Mutating a minibinder against a NadR/Ttd14 AAA domain protein

The target is a bacterial NadR/Ttd14 AAA domain-containing protein.

Target sequence: MSNRVVFTGGPGSGKTSVIEFLRQMGYASAPEVGRKVIQTQVESQGTALPWLDKTAFRDEMVLEEIDNYKNFGGTAITFYDRSIIDSYGYSKLERIPISDLLLAKCGELTYCRKVFIFPPWEEIYENDAERKQGFTEAIATYHEMVSAYIKFGYDLIEVPKVSVKERAQFIVSKMSDCFSIA

Starting binder sequence: MSSEVKKFFKKLEKKFGVKFNPGIELEVPFNKKLFKKMKKYAKKKGFDASYNEFDDDVYIILEVR

The two are predicted to dock like this:
Amino acid sequence: MSNRVVFTGGPGSGKTSVIEFLRQMGYASAPEVGRKVIQTQVESQGTALPWLDKTAFRDEMVLEEIDNYKNFGGTAITFYDRSIIDSYGYSKLERIPISDLLLAKCGELTYCRKVFIFPPWEEIYENDAERKQGFTEAIATYHEMVSAYIKFGYDLIEVPKVSVKERAQFIVSKMSDCFSIA
Amino acid sequence: MSSEVKKFFKKLEKKFGVKFNPGIELEVPFNKKLFKKMKKYAKKKGFDASYNEFDDDVYIILEVR
């Protein structure tokens, strides 16, 4: 079984804080690909950006997730801030055609069967039009990620809305199932 | 990104008490009032500033006027 433990969900869900807490506990993590692609493209004056060319951006994310899979998680439990399955979910959310490469790799690359999904927290979004729109988008992303992970045969475990430390402890306790299988 | 733009990001960090990692993404919670101040200052210094959001992050874009 795979050592690659994936965190997914919409924005505003606290995934990154939990990954950072786990990293401070000594766990390995793979780099987040969306931020990497955006920063690389802006620095090089490229156009593969979600606000310029969503399809090109998605294609760059796919290449980076394939590279992450190859380079991270081979020997030790490694946390992934999203996976190639998130690129599938993003494609559905943004109505981008699924590429042959993306579809093939979603079937080929195997992460830990238990995937942790972080629900959106309404408390993070204040009650004004811009922030309410952001919460609506977070919910939509959450649902598309649920659909994508189920499609490719993963079991989603919802992370409870508790402190960062308590969420990390919950995740570690649930990971013992992956260790037992692996 | 030019060295000119990279230097100006560092000026923004010092002037406004913010941090960019790795020089584009704003680490502090995004604030439209703060961005308006940054945009006004940037314009005085010869830069057009805009922002874009993706996932949990805000990306400040600087272009030489």

All structures and effects on binding here are computed rather than measured, and they may be mistaken.

Problem: In the starting binder, loop residue N21 makes a backbone hydrogen bond to target Q39, and N52, on the second strand, rests against target W51. What does N21A+N52Y do?

Solution: Predicted binding is stronger, and this becomes the parent sequence, the base for further mutations. A21 only grazes target R35, while Y52 covers both target P50 and W51. The binder shifts, bringing its F54 against target M61 and losing a salt bridge to target E130. An aromatic ring plausibly suits the proline and tryptophan surface, though neither mutation is tested alone.

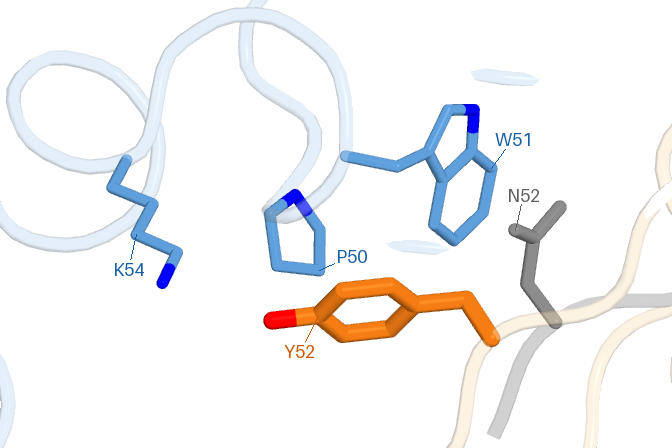
N52Y beside target P50, W51 and K54, with the old side chain gray, the new one orange and target residues blue. Throughout, dashed lines are the polar contacts of just the one model drawn; the text counts only contacts that most of the models share.

Problem: Binder Y52 lies on target P50 and W51. In the following loop, binder D55 forms a salt bridge with target R82, close to the acidic target E32. How does Y52W+D55S fare?

Solution: The modelled interaction gets much weaker, and the binder has no reliable placement. The larger ring, the missing charge or both could be responsible.

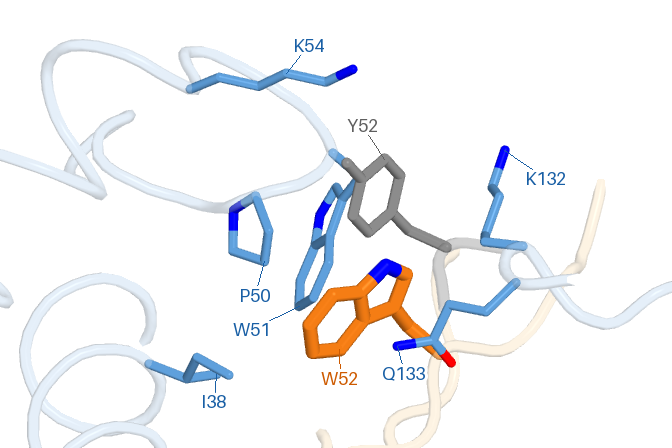
Y52W with target I38, P50, W51, K54, K132 and Q133.

Problem: What happens with D55S alone, which removes the charge sitting between target R82 and E32?

Solution: Predicted binding is again much weaker. Serine only brushes those residues and target P11, G12 and K15. Pairing with R82 seems to outweigh any repulsion from E32. This mutation could explain the previous trial by itself, leaving the effect of Y52W unknown.

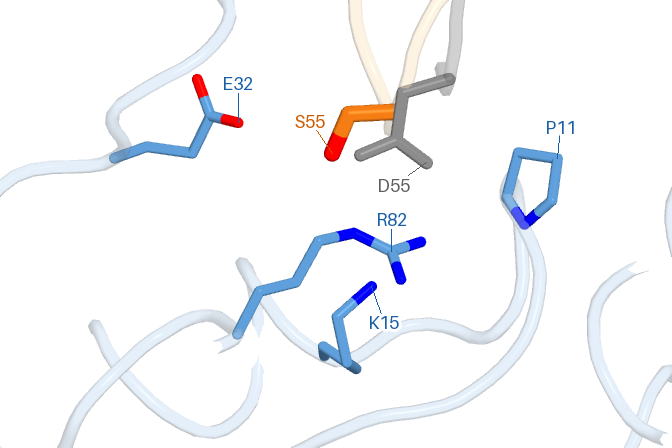
D55S among target P11, K15, E32 and R82.

Problem: Binder P22 leans on target Q39, binder K32 grazes target E130, and binder Y52 covers target P50 and W51. Binder V58 has no lasting target contact. What comes of P22E+K32D+Y52D+V58I?

Solution: The result is a far weaker modelled interaction. D52 keeps target W51 and pairs with target K132, but loses P50. E22 still meets target Q39, and D32 makes a backbone hydrogen bond to target E130. New polar contacts may be a poor exchange for the aromatic ring, although four mutations cloud the cause.

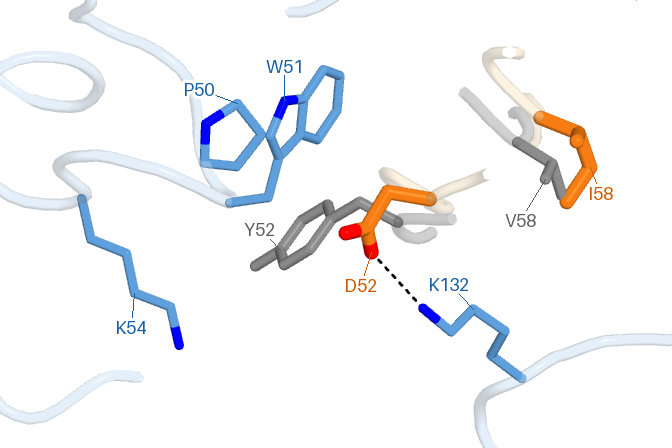
Y52D+V58I with target P50, W51, K54 and K132.

Problem: Binder F30 sits in a loop, skimming target D128, E130 and R131. Does F30Q make a difference?

Solution: Predicted binding is weaker. Q30 finds no steady partner, and the binder moves, separating its Y52 from target P50, its F54 from target M61 and its I24 from target W51. The phenylalanine may help position the binder indirectly.

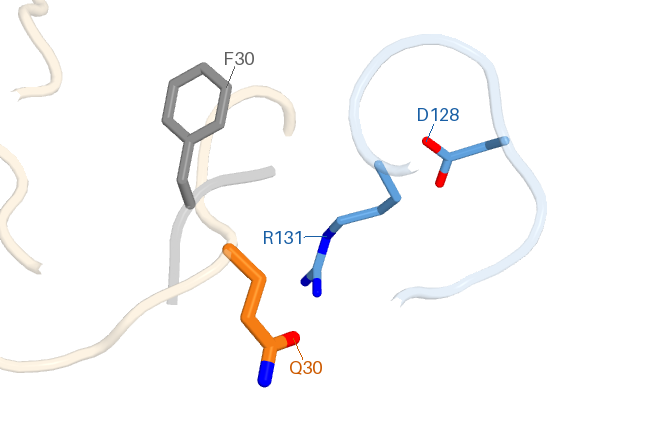
F30Q near target D128 and R131.

Problem: On the binder's second strand, F54 nestles among target I38, F57, M61 and Y90, and Y52 covers target P50 and W51. Binder M1 and E53 touch the target only lightly. What does M1Y+Y52L+E53Y+F54V do?

Solution: The modelled interaction gets far weaker, with no dependable bound arrangement. Valine is probably too small to fill the hydrophobic pocket as phenylalanine does, but the other mutations may contribute.

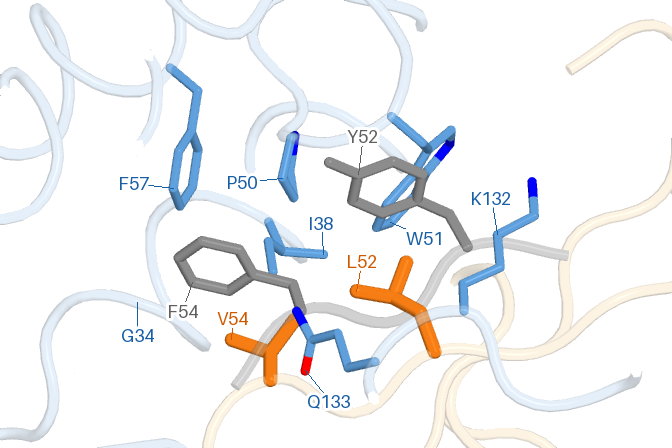
Y52L+F54V with target residues including I38, P50, W51 and F57.

Problem: K32, on the binder's second helix, just reaches target E130. What follows from the neutral replacement K32Q?

Solution: Predicted binding is about the same, and the parent sequence stays as it is. Glutamine rests against E130, suggesting that a positive charge here is dispensable.

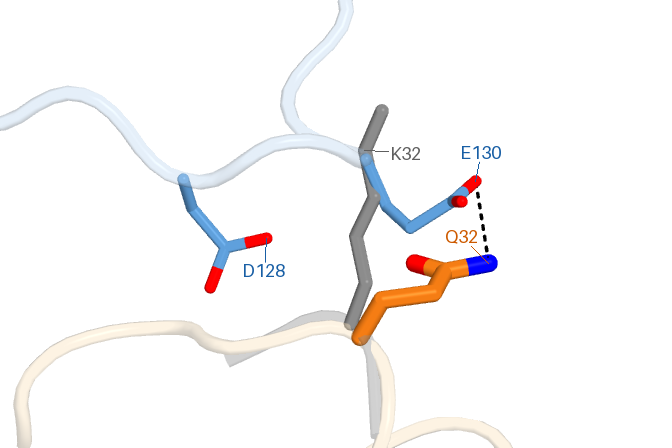
K32Q beside target D128 and E130.

Problem: E25, on the binder's first strand, lies along target R35 and forms a salt bridge with it. Binder F30 skims the target around R131. How does E25D+F30Y turn out?

Solution: Much weaker binding is predicted. The shorter D25 keeps the salt bridge but loses the packing, and Y30 has no steady contact. Binder F54 also leaves target M61, and binder D56 leaves target P11. Reduced reach may matter, but F30Q shows that position 30 is sensitive too.

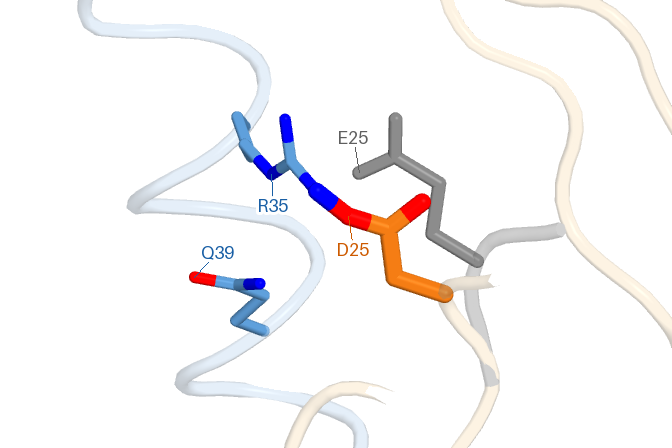
E25D with target R35 and Q39.

Problem: Binder V28 sits in a loop with no sustained target contact. What does V28N do?

Solution: The modelled interaction gets stronger, and V28N joins the parent sequence. Asparagine also stays clear of the target. Binder K32 regains its salt bridge with target E130, but the first trial improves while losing that bridge, so the contacts offer no clear explanation.

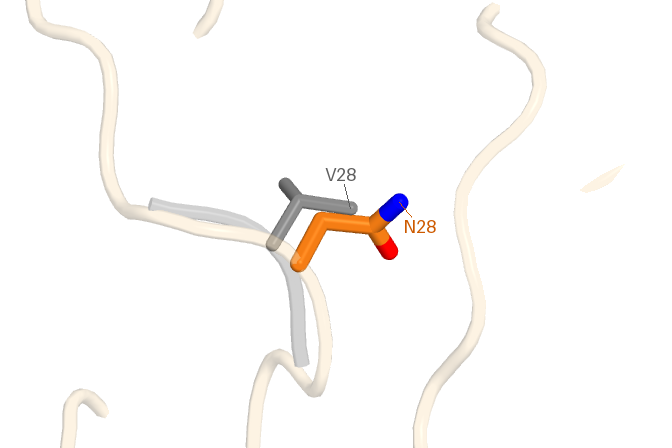
V28N, with no target residue near enough to draw.

Problem: Y59, on the binder's third strand, presses against target I38 and W51, and binder Y52 shares W51. Binder M1 makes a backbone hydrogen bond with target V42, while binder A21 grazes target R35. What about M1D+A21I+Y52F+Y59G?

Solution: Predicted binding is far weaker, and the binder's position becomes uncertain. Removing the whole Y59 side chain from a hydrophobic patch is a likely cause, though it is not isolated.

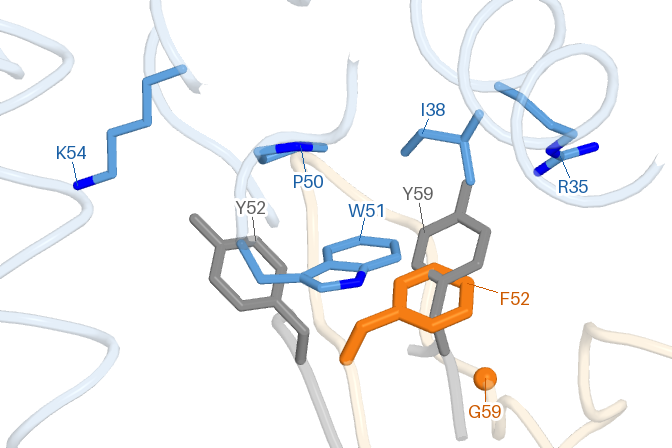
Y52F+Y59G with target R35, I38, P50, W51 and K54.

Problem: Binder I24 touches target V42 and W51, and binder K32 pairs with target E130. Binder S2 brushes target Q45, while K6, on the binder's first helix, has no steady partner. What does S2T+K6R+I24G+K32E do?

Solution: Stronger binding is predicted, and all four mutations enter the parent sequence. R6 forms a salt bridge with target E43, which also gains packing from binder M1 and a hydrogen bond from the backbone of binder G23. T2 still brushes target Q45, G24 loses the isoleucine's contacts, and binder E32 faces a like charge in target E130. The cluster around E43 may outweigh those apparent costs, but no single mutation can take the credit.

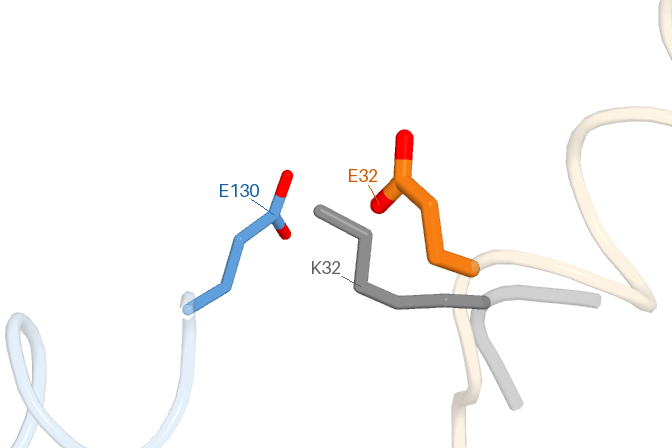
K32E beside target E130.

Problem: Binder R6 now pairs with target E43, and binder F54 contacts target G34, I38, P50, F57, M61 and Y90. How does R6L+F54H fare?

Solution: The modelled interaction gets weaker. L6 loses touch with the target, and E43 also loses its M1 packing and G23 hydrogen bond from the binder. The smaller, more polar H54 keeps only target I38, P50 and F57. Either loss could explain the decline.

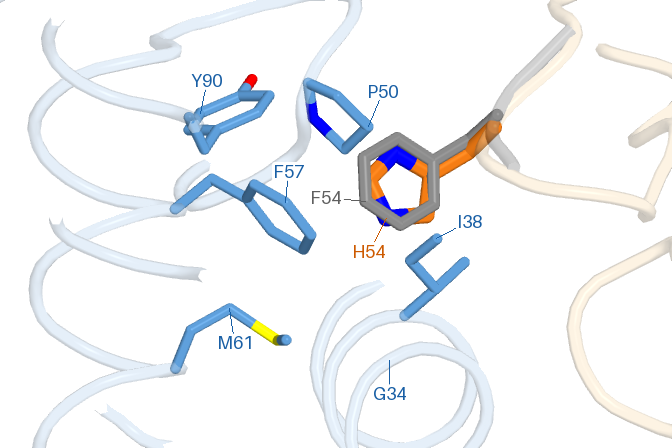
F54H among target G34, I38, P50, F57, M61 and Y90.

Problem: Binder R6 and D55 pair with target E43 and R82, respectively. Binder D56 touches target P11 and hydrogen bonds to the target's G12 backbone, and binder I61 rests on target W51. What comes of R6H+D55N+D56S+I61M?

Solution: Predicted binding is much weaker, with no trustworthy placement to inspect. Neutralizing the acidic loop is a plausible reason, in line with D55S, though the other changes may add to it.

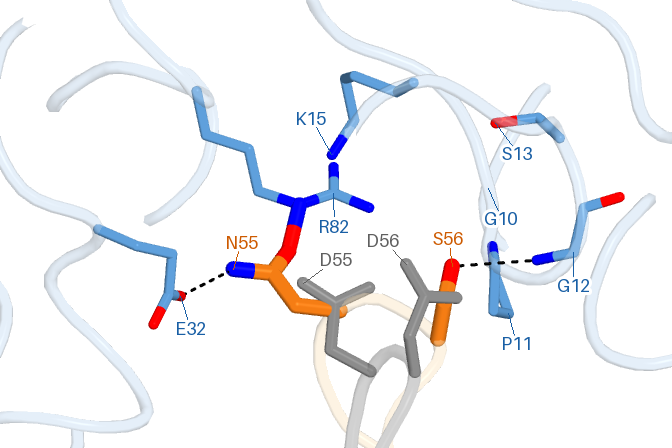
D55N+D56S with target residues including P11, G12, K15, E32 and R82.

Problem: Binder P22, D55 and I61 meet target Q39, R82 and W51, respectively, while binder F30 now lacks a steady contact. What does P22K+F30R+D55Y+I61W do?

Solution: The modelled interaction gets much weaker. Y55 lies against target R82 without a salt bridge, and R30 puts a positive charge beside target R131. K22 meets target E43 and W61 spreads over target L49, W51 and L52, but binder Y52 loses target P50. The added packing apparently cannot offset the poorer charge matching.

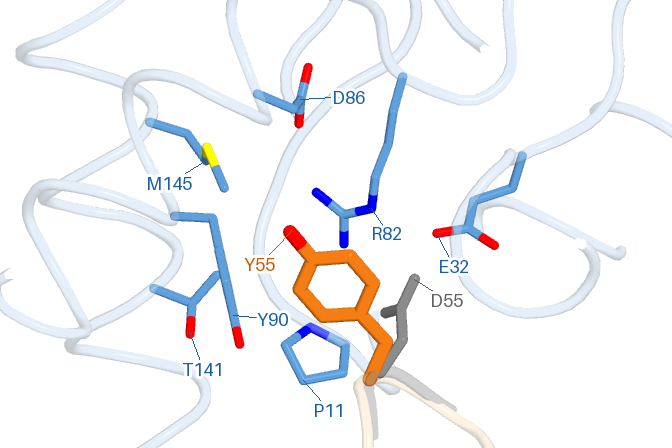
D55Y with target residues including P11, E32, R82, D86 and Y90.

Problem: The backbone of binder G23 hydrogen bonds to target E43, and binder loop residue P29 has no regular partner. What follows from G23K+P29N?

Solution: Far weaker binding is predicted. K23 touches target Q39 and forms a salt bridge with target E43, but the backbone bond is gone, as is binder M1's packing on E43. N29 grazes target D128. The loop may need glycine's flexibility, although losing the proline could also matter.

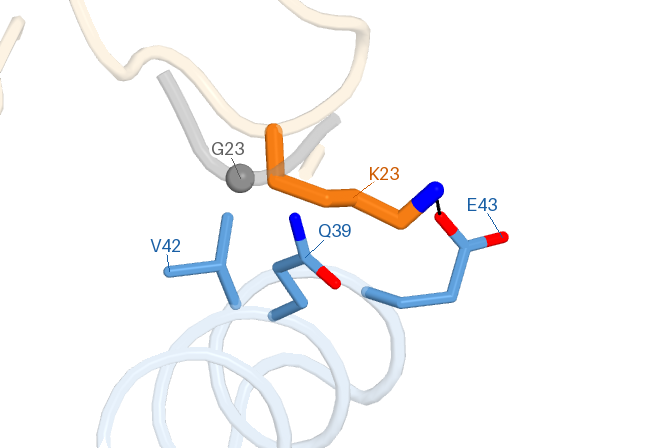
G23K beside target Q39, V42 and E43.

Problem: Binder M1 makes backbone-to-backbone hydrogen bonds with target V42 and E43 and lies against E43. How does M1R turn out?

Solution: Predicted binding is weaker. R1 holds no steady contact, and binder R6 and G23 both lose their links to target E43. Binder T2 gains a hydrogen bond to target Q45, while binder D57 nears the like-charged target E32. Methionine seems to help keep the E43 cluster together.

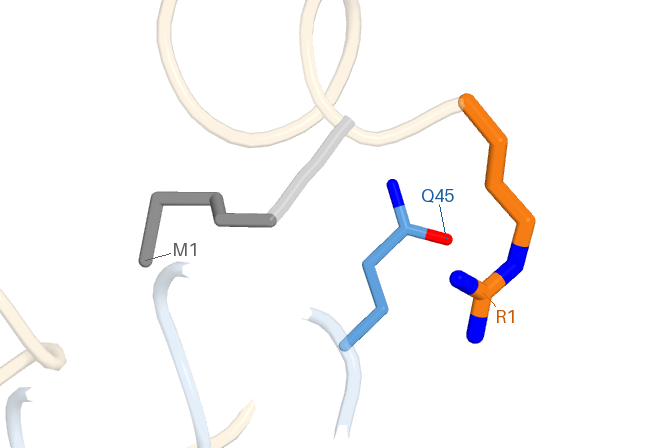
M1R near target Q45, with the old binder laid onto the new pose.

Problem: Binder P22, G23 and I61 contact target Q39, E43 and W51, respectively, and binder Y51 has no lasting contact. What about P22Y+G23Y+Y51F+I61A?

Solution: The modelled interaction gets far weaker. Y22 rests on target E43 and Y23 hydrogen bonds to target Q39, but binder M1 loses its hold on target V42 and E43. A61 no longer reaches target W51. Crowding in the loop and lost hydrophobic packing are both plausible causes.

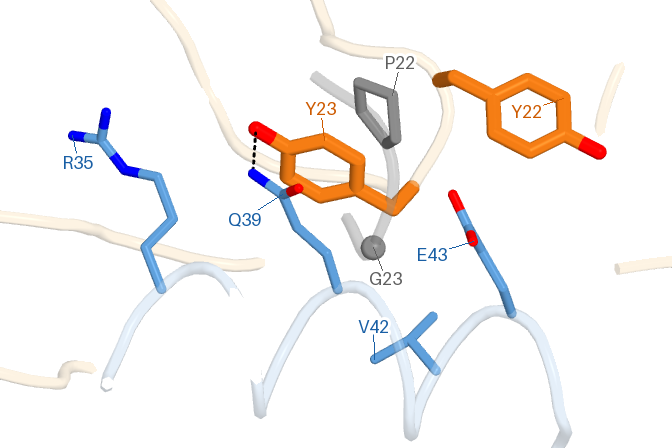
P22Y+G23Y with target R35, Q39, V42 and E43.

Problem: What does G23R do on its own, replacing the binder glycine whose backbone bonds to target E43?

Solution: Predicted binding is much weaker. R23 lies against target R35, I38 and Q39, bringing two positive charges together, and binder M1 and R6 lose target E43. Repulsion may contribute, but the neutral tyrosine also appears in a much weaker prediction, so bulk disturbing the E43 cluster is the broader inference.

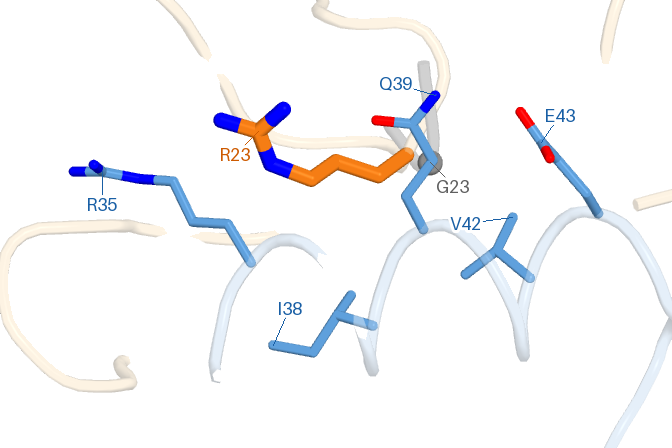
G23R among target R35, I38, Q39, V42 and E43.

The best design overall carries S2T+K6R+N21A+I24G+V28N+K32E+N52Y. Its predicted binding is far stronger than that of the starting binder, and its interface is modelled with confidence.

Final binder sequence: MTSEVRKFFKKLEKKFGVKFAPGGELENPFNEKLFKKMKKYAKKKGFDASYYEFDDDVYIILEVR

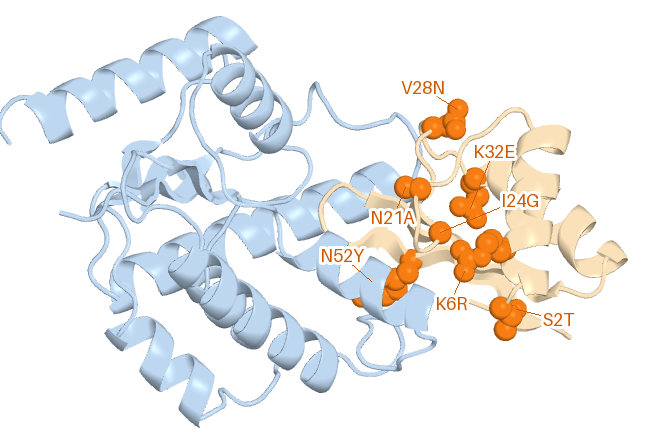
The final complex, with the target pale blue, the binder pale orange and side chains that differ from the start as orange spheres.

For this target, the predictions favor an aromatic center: binder F54 in the pocket lined by target I38, F57, M61 and Y90, with binder Y52, Y59 and the aliphatic I61 around target W51. They also favor acidic side chains nearby, most clearly binder D55 against target R82. Binder E25 and D57 pair with target R35, and binder D56 meets the target's G12 backbone, though none of these is tested alone. Around target E43, the preferred binder combination is methionine at 1, arginine at 6 and glycine at 23.

Away from the main contacts, the predictions prefer binder N28 and F30 and tolerate different charges at binder position 32. They argue against neutralizing position 55, putting a large side chain at 23 and, less directly, shrinking the central aromatic residues, even when the replacement brings new contacts.